# Nanobody swaps against XisI

The target is the XisI protein from Nostocales.

Target sequence: MDKLEKYRQIIVSIVEKHAKYKPSHGRIEALSICDQESDNYLLMDTGWDKTGRVHAVVFHVRIIDSKIYIEWDGTERGITTHIGT

Starting nanobody, numbered sequentially along the chain: QVKLEESGGGLVQAGGSLRLSCAASGSTGSLPALGWFRQAPGKEREFVADIITVNGRTYYADSVKGRFTIYRDNYKNTVYLQMNSLKPEDTAVYYCNALDLKTQEDYWGQGTQVTVSS

Predicted starting complex, target first:
Amino acid sequence: MDKLEKYRQIIVSIVEKHAKYKPSHGRIEALSICDQESDNYLLMDTGWDKTGRVHAVVFHVRIIDSKIYIEWDGTERGITTHIGT
Amino acid sequence: QVKLEESGGGLVQAGGSLRLSCAASGSTGSLPALGWFRQAPGKEREFVADIITVNGRTYYADSVKGRFTIYRDNYKNTVYLQMNSLKPEDTAVYYCNALDLKTQEDYWGQGTQVTVSS
């Protein structure tokens, strides 16, 4: 793969991994949003729990000019810490 | 820094098989992709195979699809390239490649020669 496509596949794999292993609680859903046209990659929690509305970005990654930017990372250990394990 | 050391190159007859190994050492905690490239004399370095370490997914150049297999050891930062049905056109120096997500830079091994005789 070329470098840009490799970055896309890496980020998609990270989003999918975190969505797969994220526990569901009540009516909370983990949403994977991978838009390769804009190079925006998000994992979101949405729904309701006993305290009310849940609507949060878990993490947001962008590719801009062939560089990876972590716009938001709300994960406990960081999304880059789980790479390569 | 990441260090990559290739091994397993050599001389083999057409139709034969060879397995390349690449050991990654140093700061390896953020290597989401490992792979192989090759360079024949007078040609540009070309992609051969990648593996995405996060999900194990593999990618191949069309010229090697069905003949070459990339895989890694689940417990080590070692990547392999099994090369079957080798052709004279596969003759090249083969380079191990790793992508570091933190620096967003590629790391390269010193290369191992593969020579396929007709």
């Amino acid at each position: 793969m070329d470098k840009l496509e490799k970055y896309r596949q890496i980020i998609v794999s990270i989003v999918e991994k975190h969505a797969k292993y994220k526990p569901s609680h009540g009516r909370i859903e983990a949403l994977s949003i991978c838009d390769q046209e804009s190079d925006n990659y998000l994992l979101m929690d949405t729904g309701w729990d006993k305290t009310g509305r849940v609507h949060a970005v878990v993490f947001h990654v962008r590719i801009i000019d062939s560089k990876i930017y972590i716009e938001w990372d709300g994960t406990e250990r960081g999304i880059t810490t789980h790479i390569g394990t | 820094q990441v260090k990559l050391e290739e091994s397993g190159g050599g001389l083999v007859q057409a139709g034969g098989s060879l397995r390349l190994s690449c050991a990654a050492s140093g700061s390896t905690g953020s290597l989401p992709a490992l792979g192989w490239f090759r360079q024949a004399p007078g040609k540009e370095r070309e992609f051969v195979a990648d593996i995405i370490t996060v999900n194990g997914r593999t990618y191949y150049a069309d010229s090697v699809k069905g003949r070459f297999t990339i895989y890694r050891d689940n417990y080590k930062n070692t990547v392999y390239l099994q090369m079957n049905s080798l052709k004279p056109e596969d003759t090249a120096v083969y380079y191990c490649n790793a992508l570091d997500l933190k620096t967003q830079e590629d790391y390269w091994g010193q290369g191992t020669q593969v020579t396929v005789s007709s």

All structures and outcomes here are computed predictions, with nothing measured in a lab.

## Round 1: S30K/D50N

The binder's S30, in CDR1, grazes target T80 and I83. Its D50, in CDR2, rests against target M1 and forms a salt bridge with K6. After S30K/D50N, is the binder predicted to attach better?

Prediction: No, it attaches far less well. N50 hardly reaches target M1 or K6, and K30 sits near the like charge of target K17. Binder D106 also loses its salt bridge to target K3, although R57 gains one to target E16. Poorer charge pairing is the likely cause, but neither swap is tested alone.

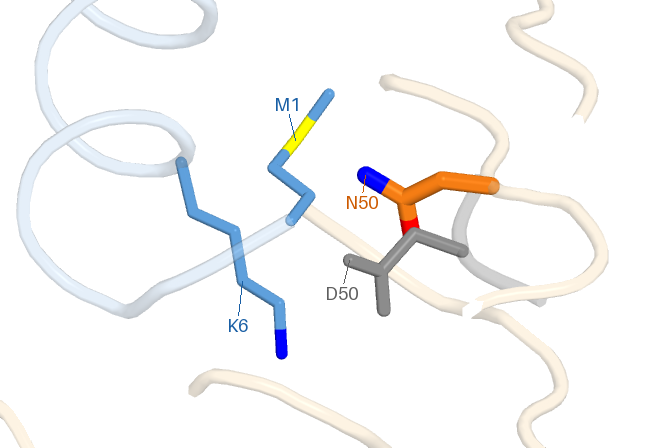
D50N beside target M1 and K6, with the old side chain gray, the new one orange and target residues blue. These views use one predicted model apiece and draw its polar contacts as dashes; only those that persist from model to model count as bonds in the text.

## Round 2: A33P

The binder's A33, in CDR1, lies against target K6. How does A33P alter predicted recognition of the target?

Prediction: Recognition worsens sharply, and no reliable bound arrangement emerges. Proline restricts the backbone and removes its amide hydrogen, which may distort this end of the loop.

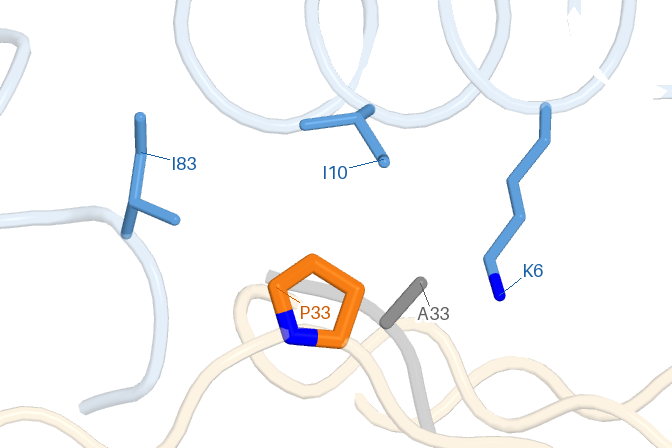
A33P with target K6, I10 and I83.

## Round 3: D106T

The binder's D106, in CDR3, forms a salt bridge with target K3. Is D106T expected to weaken binding?

Prediction: Yes, it weakens it. T106 makes no lasting contact with the target. A neutral threonine cannot balance the lysine's charge, so the lost salt bridge probably explains the drop.

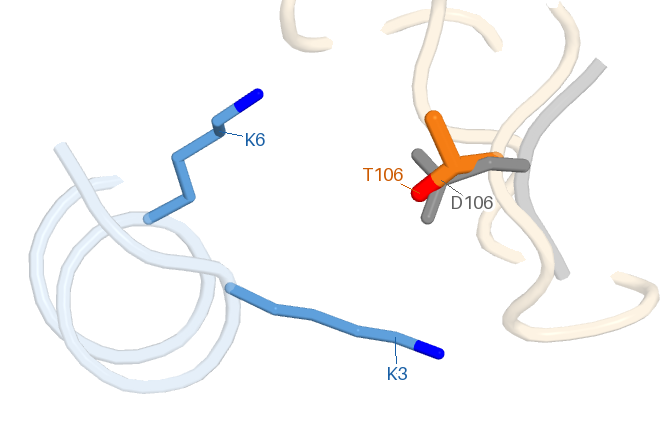
D106T with target K3 and K6.

## Round 4: Y59Q

The binder's Y59, in CDR2, lies against target M1 and Q9 and hydrogen-bonds to Q9. Is the Y59Q variant predicted to bind more tightly than the best design so far?

Prediction: No, less tightly. Q59 keeps target M1 but loses Q9, and binder D50 slips off M1. A new backbone hydrogen bond between binder S30 and target T80 does not compensate. Flexible glutamine seems a poor substitute for a broad ring that holds a hydroxyl in place.

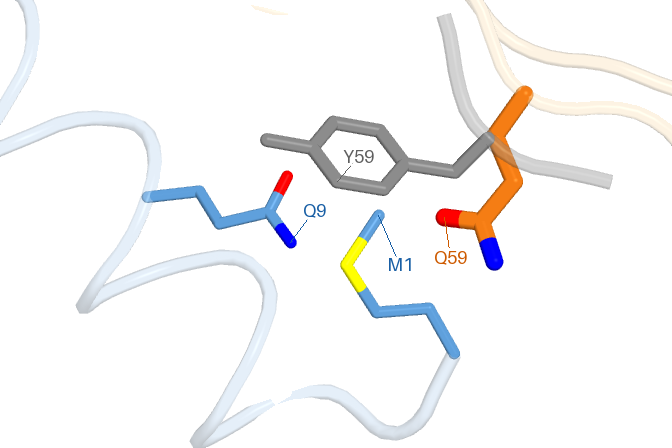
Y59Q with target M1 and Q9.

## Round 5: V54R

The binder's V54, in CDR2, nestles among target S13, I14, K17 and I83. Does V54R make this a weaker binder in the model?

Prediction: Yes, much weaker, with no dependable placement on the target. Arginine is probably too long for this partly hydrophobic spot, and it would bring positive charge toward target K17.

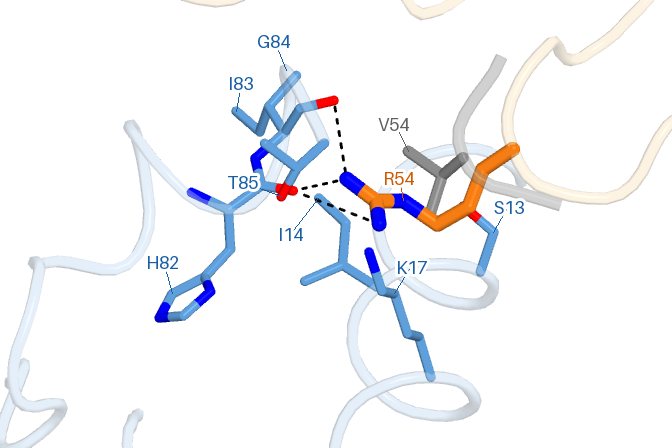
V54R with target residues including S13, I14, K17 and I83.

## Round 6: V54F

V54F puts an aromatic ring where the binder's valine meets target S13, I14, K17 and I83. Is the binder expected to attach better afterward?

Prediction: No, it attaches less well. F54 keeps target S13, I14 and I83 but loses K17, and binder Q104 loses its backbone hydrogen bond to target K3. Hydrophobicity alone appears insufficient, as the larger ring may shift how the binder sits.

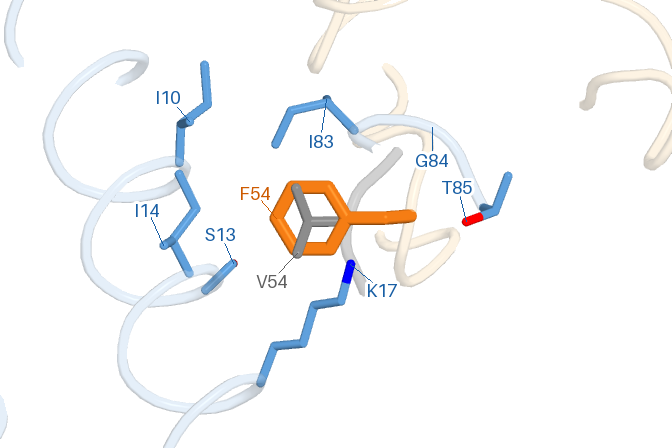
V54F with target residues including I10, S13, I14, K17 and I83.

## Round 7: D106Y

D106Y replaces the CDR3 aspartate that pairs with target K3. What does this do to modelled recognition?

Prediction: Recognition worsens. Y106 lies along target K3 and K6 and hydrogen-bonds to K6, yet the salt bridge is gone. Together with D106T, this suggests that negative charge matters more here than added contact.

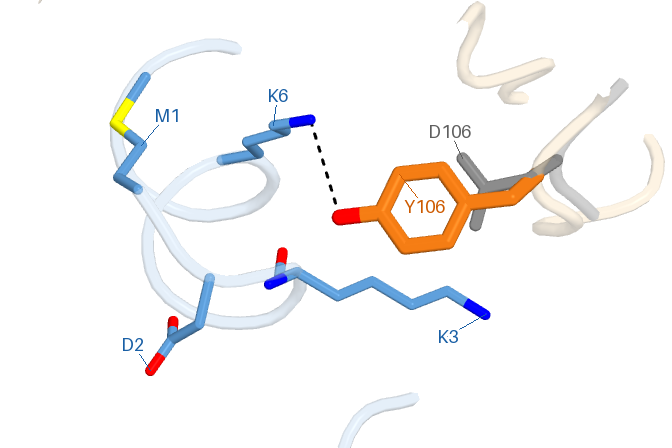
D106Y with target M1, D2, K3 and K6.

## Round 8: L31V

The binder's L31, in CDR1, only brushes target I83 and G84. Does L31V weaken predicted binding?

Prediction: No, it strengthens it, and L31V is carried forward. V31 just skims target I83, while binder A33, D50 and I52 lose their packing against target K6, M1 and I10, respectively. These contacts do not explain the gain.

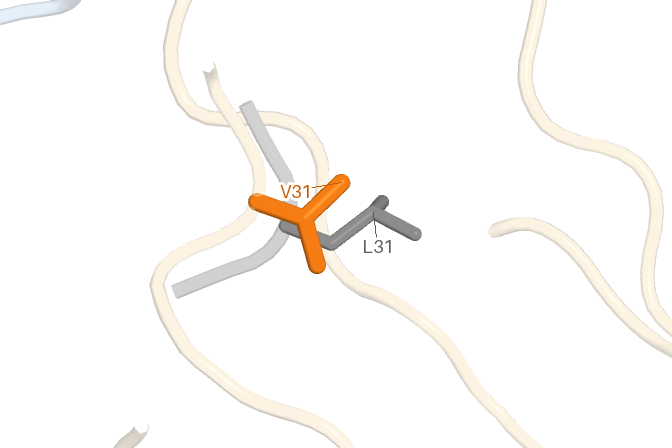
L31V, with no target residue close enough to be drawn.

## Round 9: Y59V/L99I

The binder's Y59 touches target M1 and hydrogen-bonds to Q9. Its L99, in CDR3, rests on target K6 and Y7. Is the Y59V/L99I variant predicted to bind more tightly than the best design so far?

Prediction: No, less tightly. I99 keeps the same partners, while V59 retains only target M1, and binder R57 takes up a hydrogen bond to target Q9. Losing the tyrosine is a plausible cause, as in round 4, but L99I may contribute.

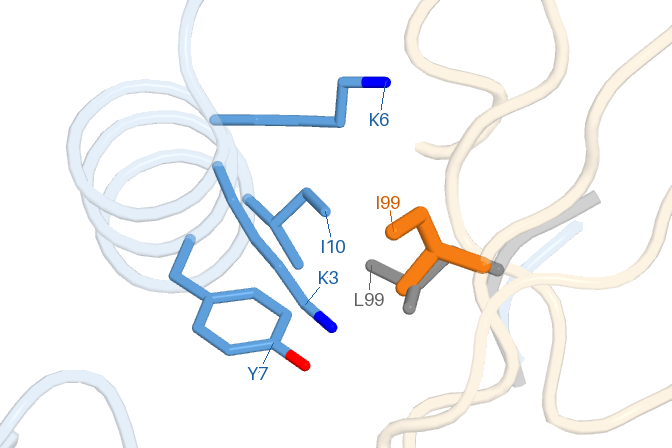
L99I with target K3, K6, Y7 and I10.

## Round 10: P32L

The binder's P32, in CDR1, sits against target I10 and I83. Is P32L expected to make it a weaker binder?

Prediction: Yes, far weaker, and the complex can no longer be modelled with confidence. Leucine suits isoleucine neighbours chemically, so the trouble may be a lack of room.

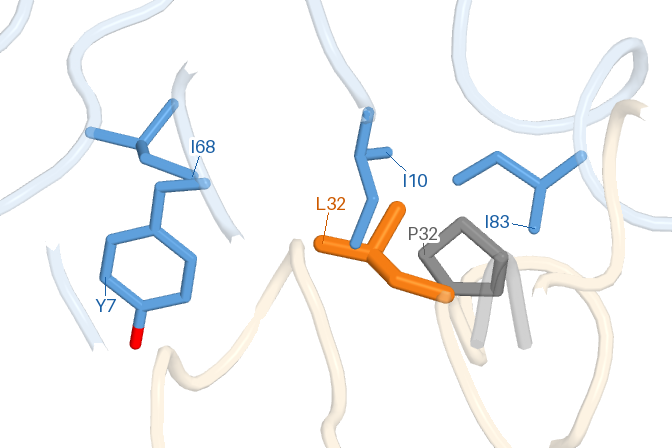
P32L with target Y7, I10, I68 and I83.

## Round 11: L101R

The binder's L101, in CDR3, contacts target T80 and I83. After L101R, does the modelled binder attach better?

Prediction: No, it attaches far less well and finds no convincing position on the target. The swap probably pushes a long, charged side chain into a largely hydrophobic patch, where shedding water is costly.

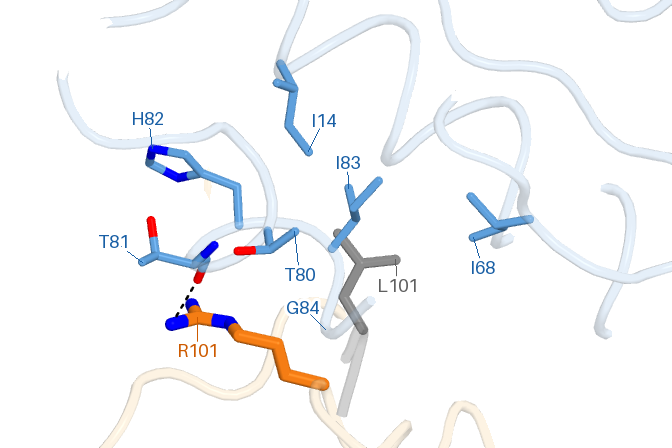
L101R with target residues including I14, I68, T80 and I83.

## Round 12: P32V

P32V puts a branched side chain where the binder's proline meets target I10 and I83. How does predicted recognition change?

Prediction: Recognition worsens. V32 keeps those partners, and binder I52, V54 and L101 gain packing, but binder N97 loses its hydrogen bond to target K6. Valine may crowd the site, though less severely than leucine.

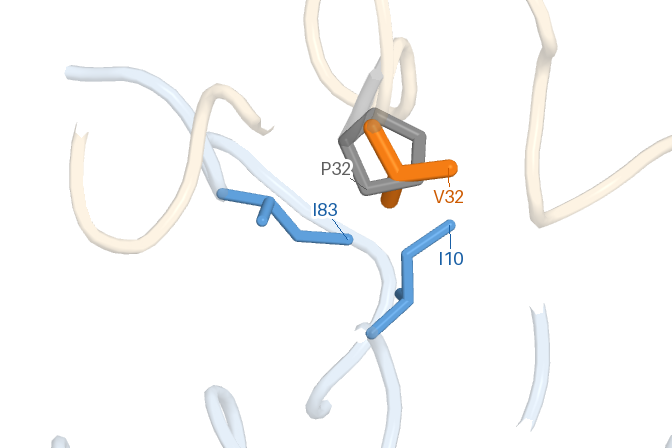
P32V with target I10 and I83.

## Round 13: G29D/L101I

The binder's G29, in CDR1, hydrogen-bonds backbone to backbone with target H82 and I83. Its L101 leans on target T80 and I83. Does G29D/L101I weaken computed binding?

Prediction: No, it strengthens it, and both swaps join L31V. D29 preserves the backbone bonds, I101 now meets target Y7, I10, I68 and T80, and binder I52 regains target I10. Isoleucine may fit this hydrophobic patch better, but the gain cannot be assigned to either swap alone.

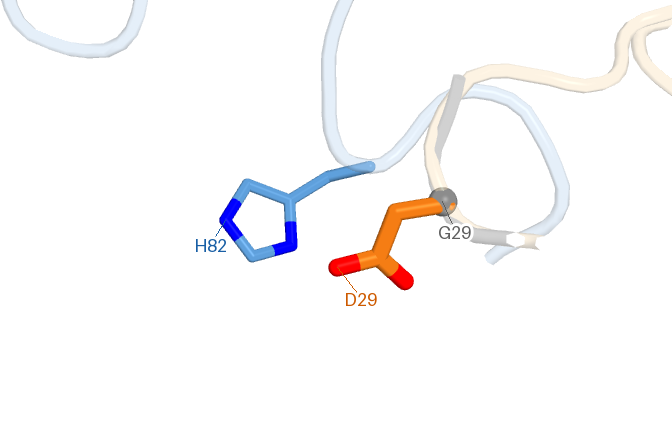
G29D with target H82.

## Round 14: Y59D

The binder's Y59 contacts target M1 and Q9, with a hydrogen bond to Q9. Is the Y59D variant expected to bind more tightly than the best design so far?

Prediction: No, far less tightly. D59 touches target M1 and hydrogen-bonds to its backbone, leaving Q9 to binder R57. Hydrogen bonds from binder D29 to target H82 and from binder N97 to target K6 disappear. As with glutamine and valine, the shorter side chain seems unable to span target M1 and Q9, and its charge may add to the cost.

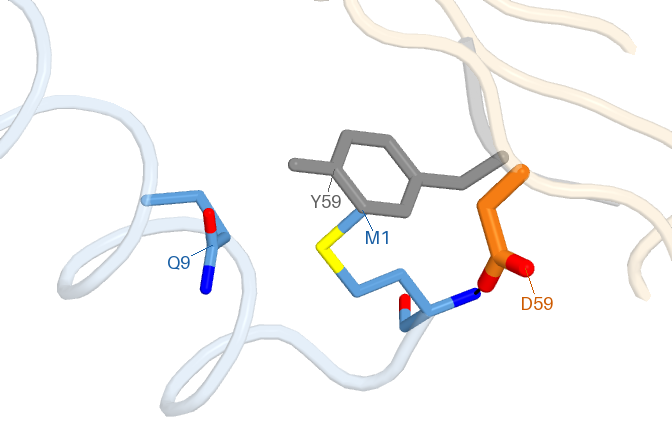
Y59D with target M1 and Q9.

## Round 15: S30P/V54E

The binder's S30 lightly touches target T80 and I83, while its V54 sits among target S13, I14, K17 and I83. Does S30P/V54E give a weaker predicted binder?

Prediction: Yes, weaker. E54 gains a salt bridge to target K17 and a hydrogen bond to the G84 backbone, but gives up I14 and I83. P30 grazes target I83, and binder D29 loses its backbone bonds to target H82 and I83. Lost packing and backbone pairing probably outweigh the new bonds, though either swap could be responsible.

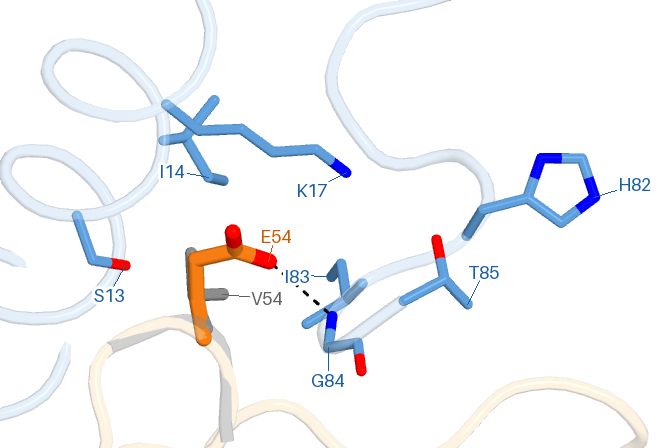
V54E with target residues including S13, I14, K17, I83 and G84.

## Round 16: I52G

The binder's I52, in CDR2, presses against target I10. With I52G, is the binder predicted to attach better?

Prediction: No, it attaches far less well, and no trustworthy complex emerges. Removing the side chain probably leaves a gap beside target I10 and may also loosen CDR2.

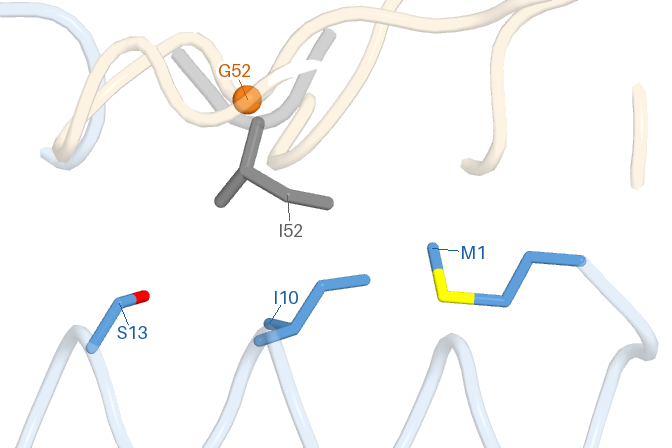
The I52G variant laid onto the earlier design's pose, with target M1, I10 and S13.

## Round 17: P32G

P32G removes the CDR1 proline ring that contacts target I10 and I83. How does this alter computed recognition?

Prediction: Recognition improves, and P32G is kept. G32 scarcely reaches either residue. However, binder V31 gains a backbone hydrogen bond with target G84 and I101 adds target I83, while D29 loses its backbone-to-backbone bond with target H82. Given the leucine and valine results, less bulk or more flexibility may let the loop settle against the target.

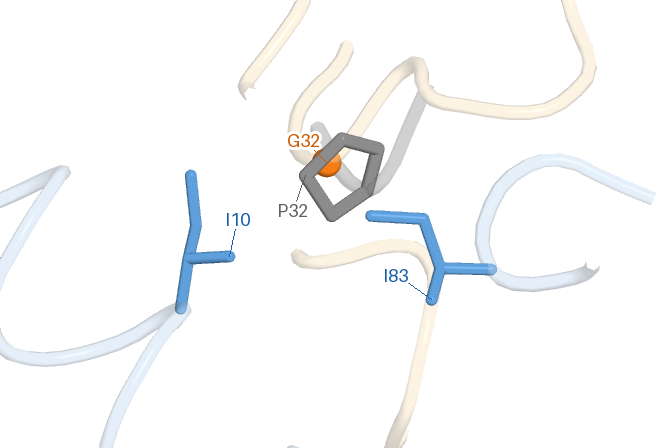
P32G with target I10 and I83.

## The best design

The best design overall carries G29D/L31V/P32G/L101I. It is predicted to bind far better than the start, with a confidently modelled interface.

Final sequence: QVKLEESGGGLVQAGGSLRLSCAASGSTDSVGALGWFRQAPGKEREFVADIITVNGRTYYADSVKGRFTIYRDNYKNTVYLQMNSLKPEDTAVYYCNALDIKTQEDYWGQGTQVTVSS

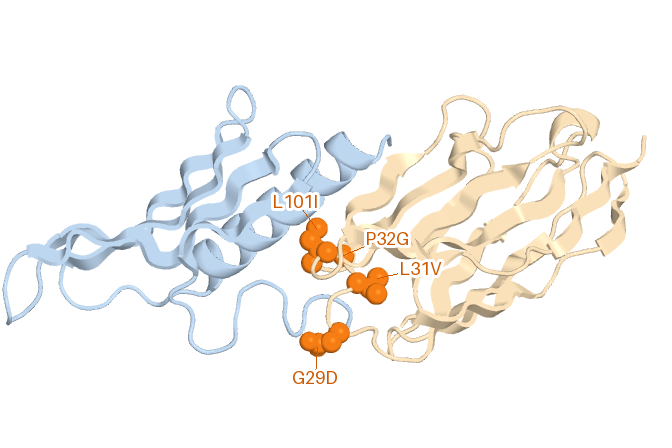
The final complex, with the target pale blue, the binder pale orange and side chains that differ from the start as orange spheres.

## What this target wants from a binder

The predictions favor moderately sized aliphatic side chains around target I10 and I83, supplied by binder I52, V54 and I101. Arginine at 54 or 101, phenylalanine at 54 and glycine at 52 are all disfavored.

Along the target's first helix, they favor acidic partners for the lysines, with binder D106 facing target K3 and, on less direct evidence, binder D50 facing target K6. Binder Y59 spans target M1 and Q9 as none of its tested replacements does. Binder N97, L99 and Q104 add contacts around target K3, K6, Y7 and I68, though none is tested alone.

In CDR1, the predictions favor a compact loop whose backbone pairs with target I83 and G84, with valine at 31, glycine at 32 and alanine at 33. They argue against bulk at 32, proline at 33, and giving up established salt bridges or backbone hydrogen bonds for extra contact.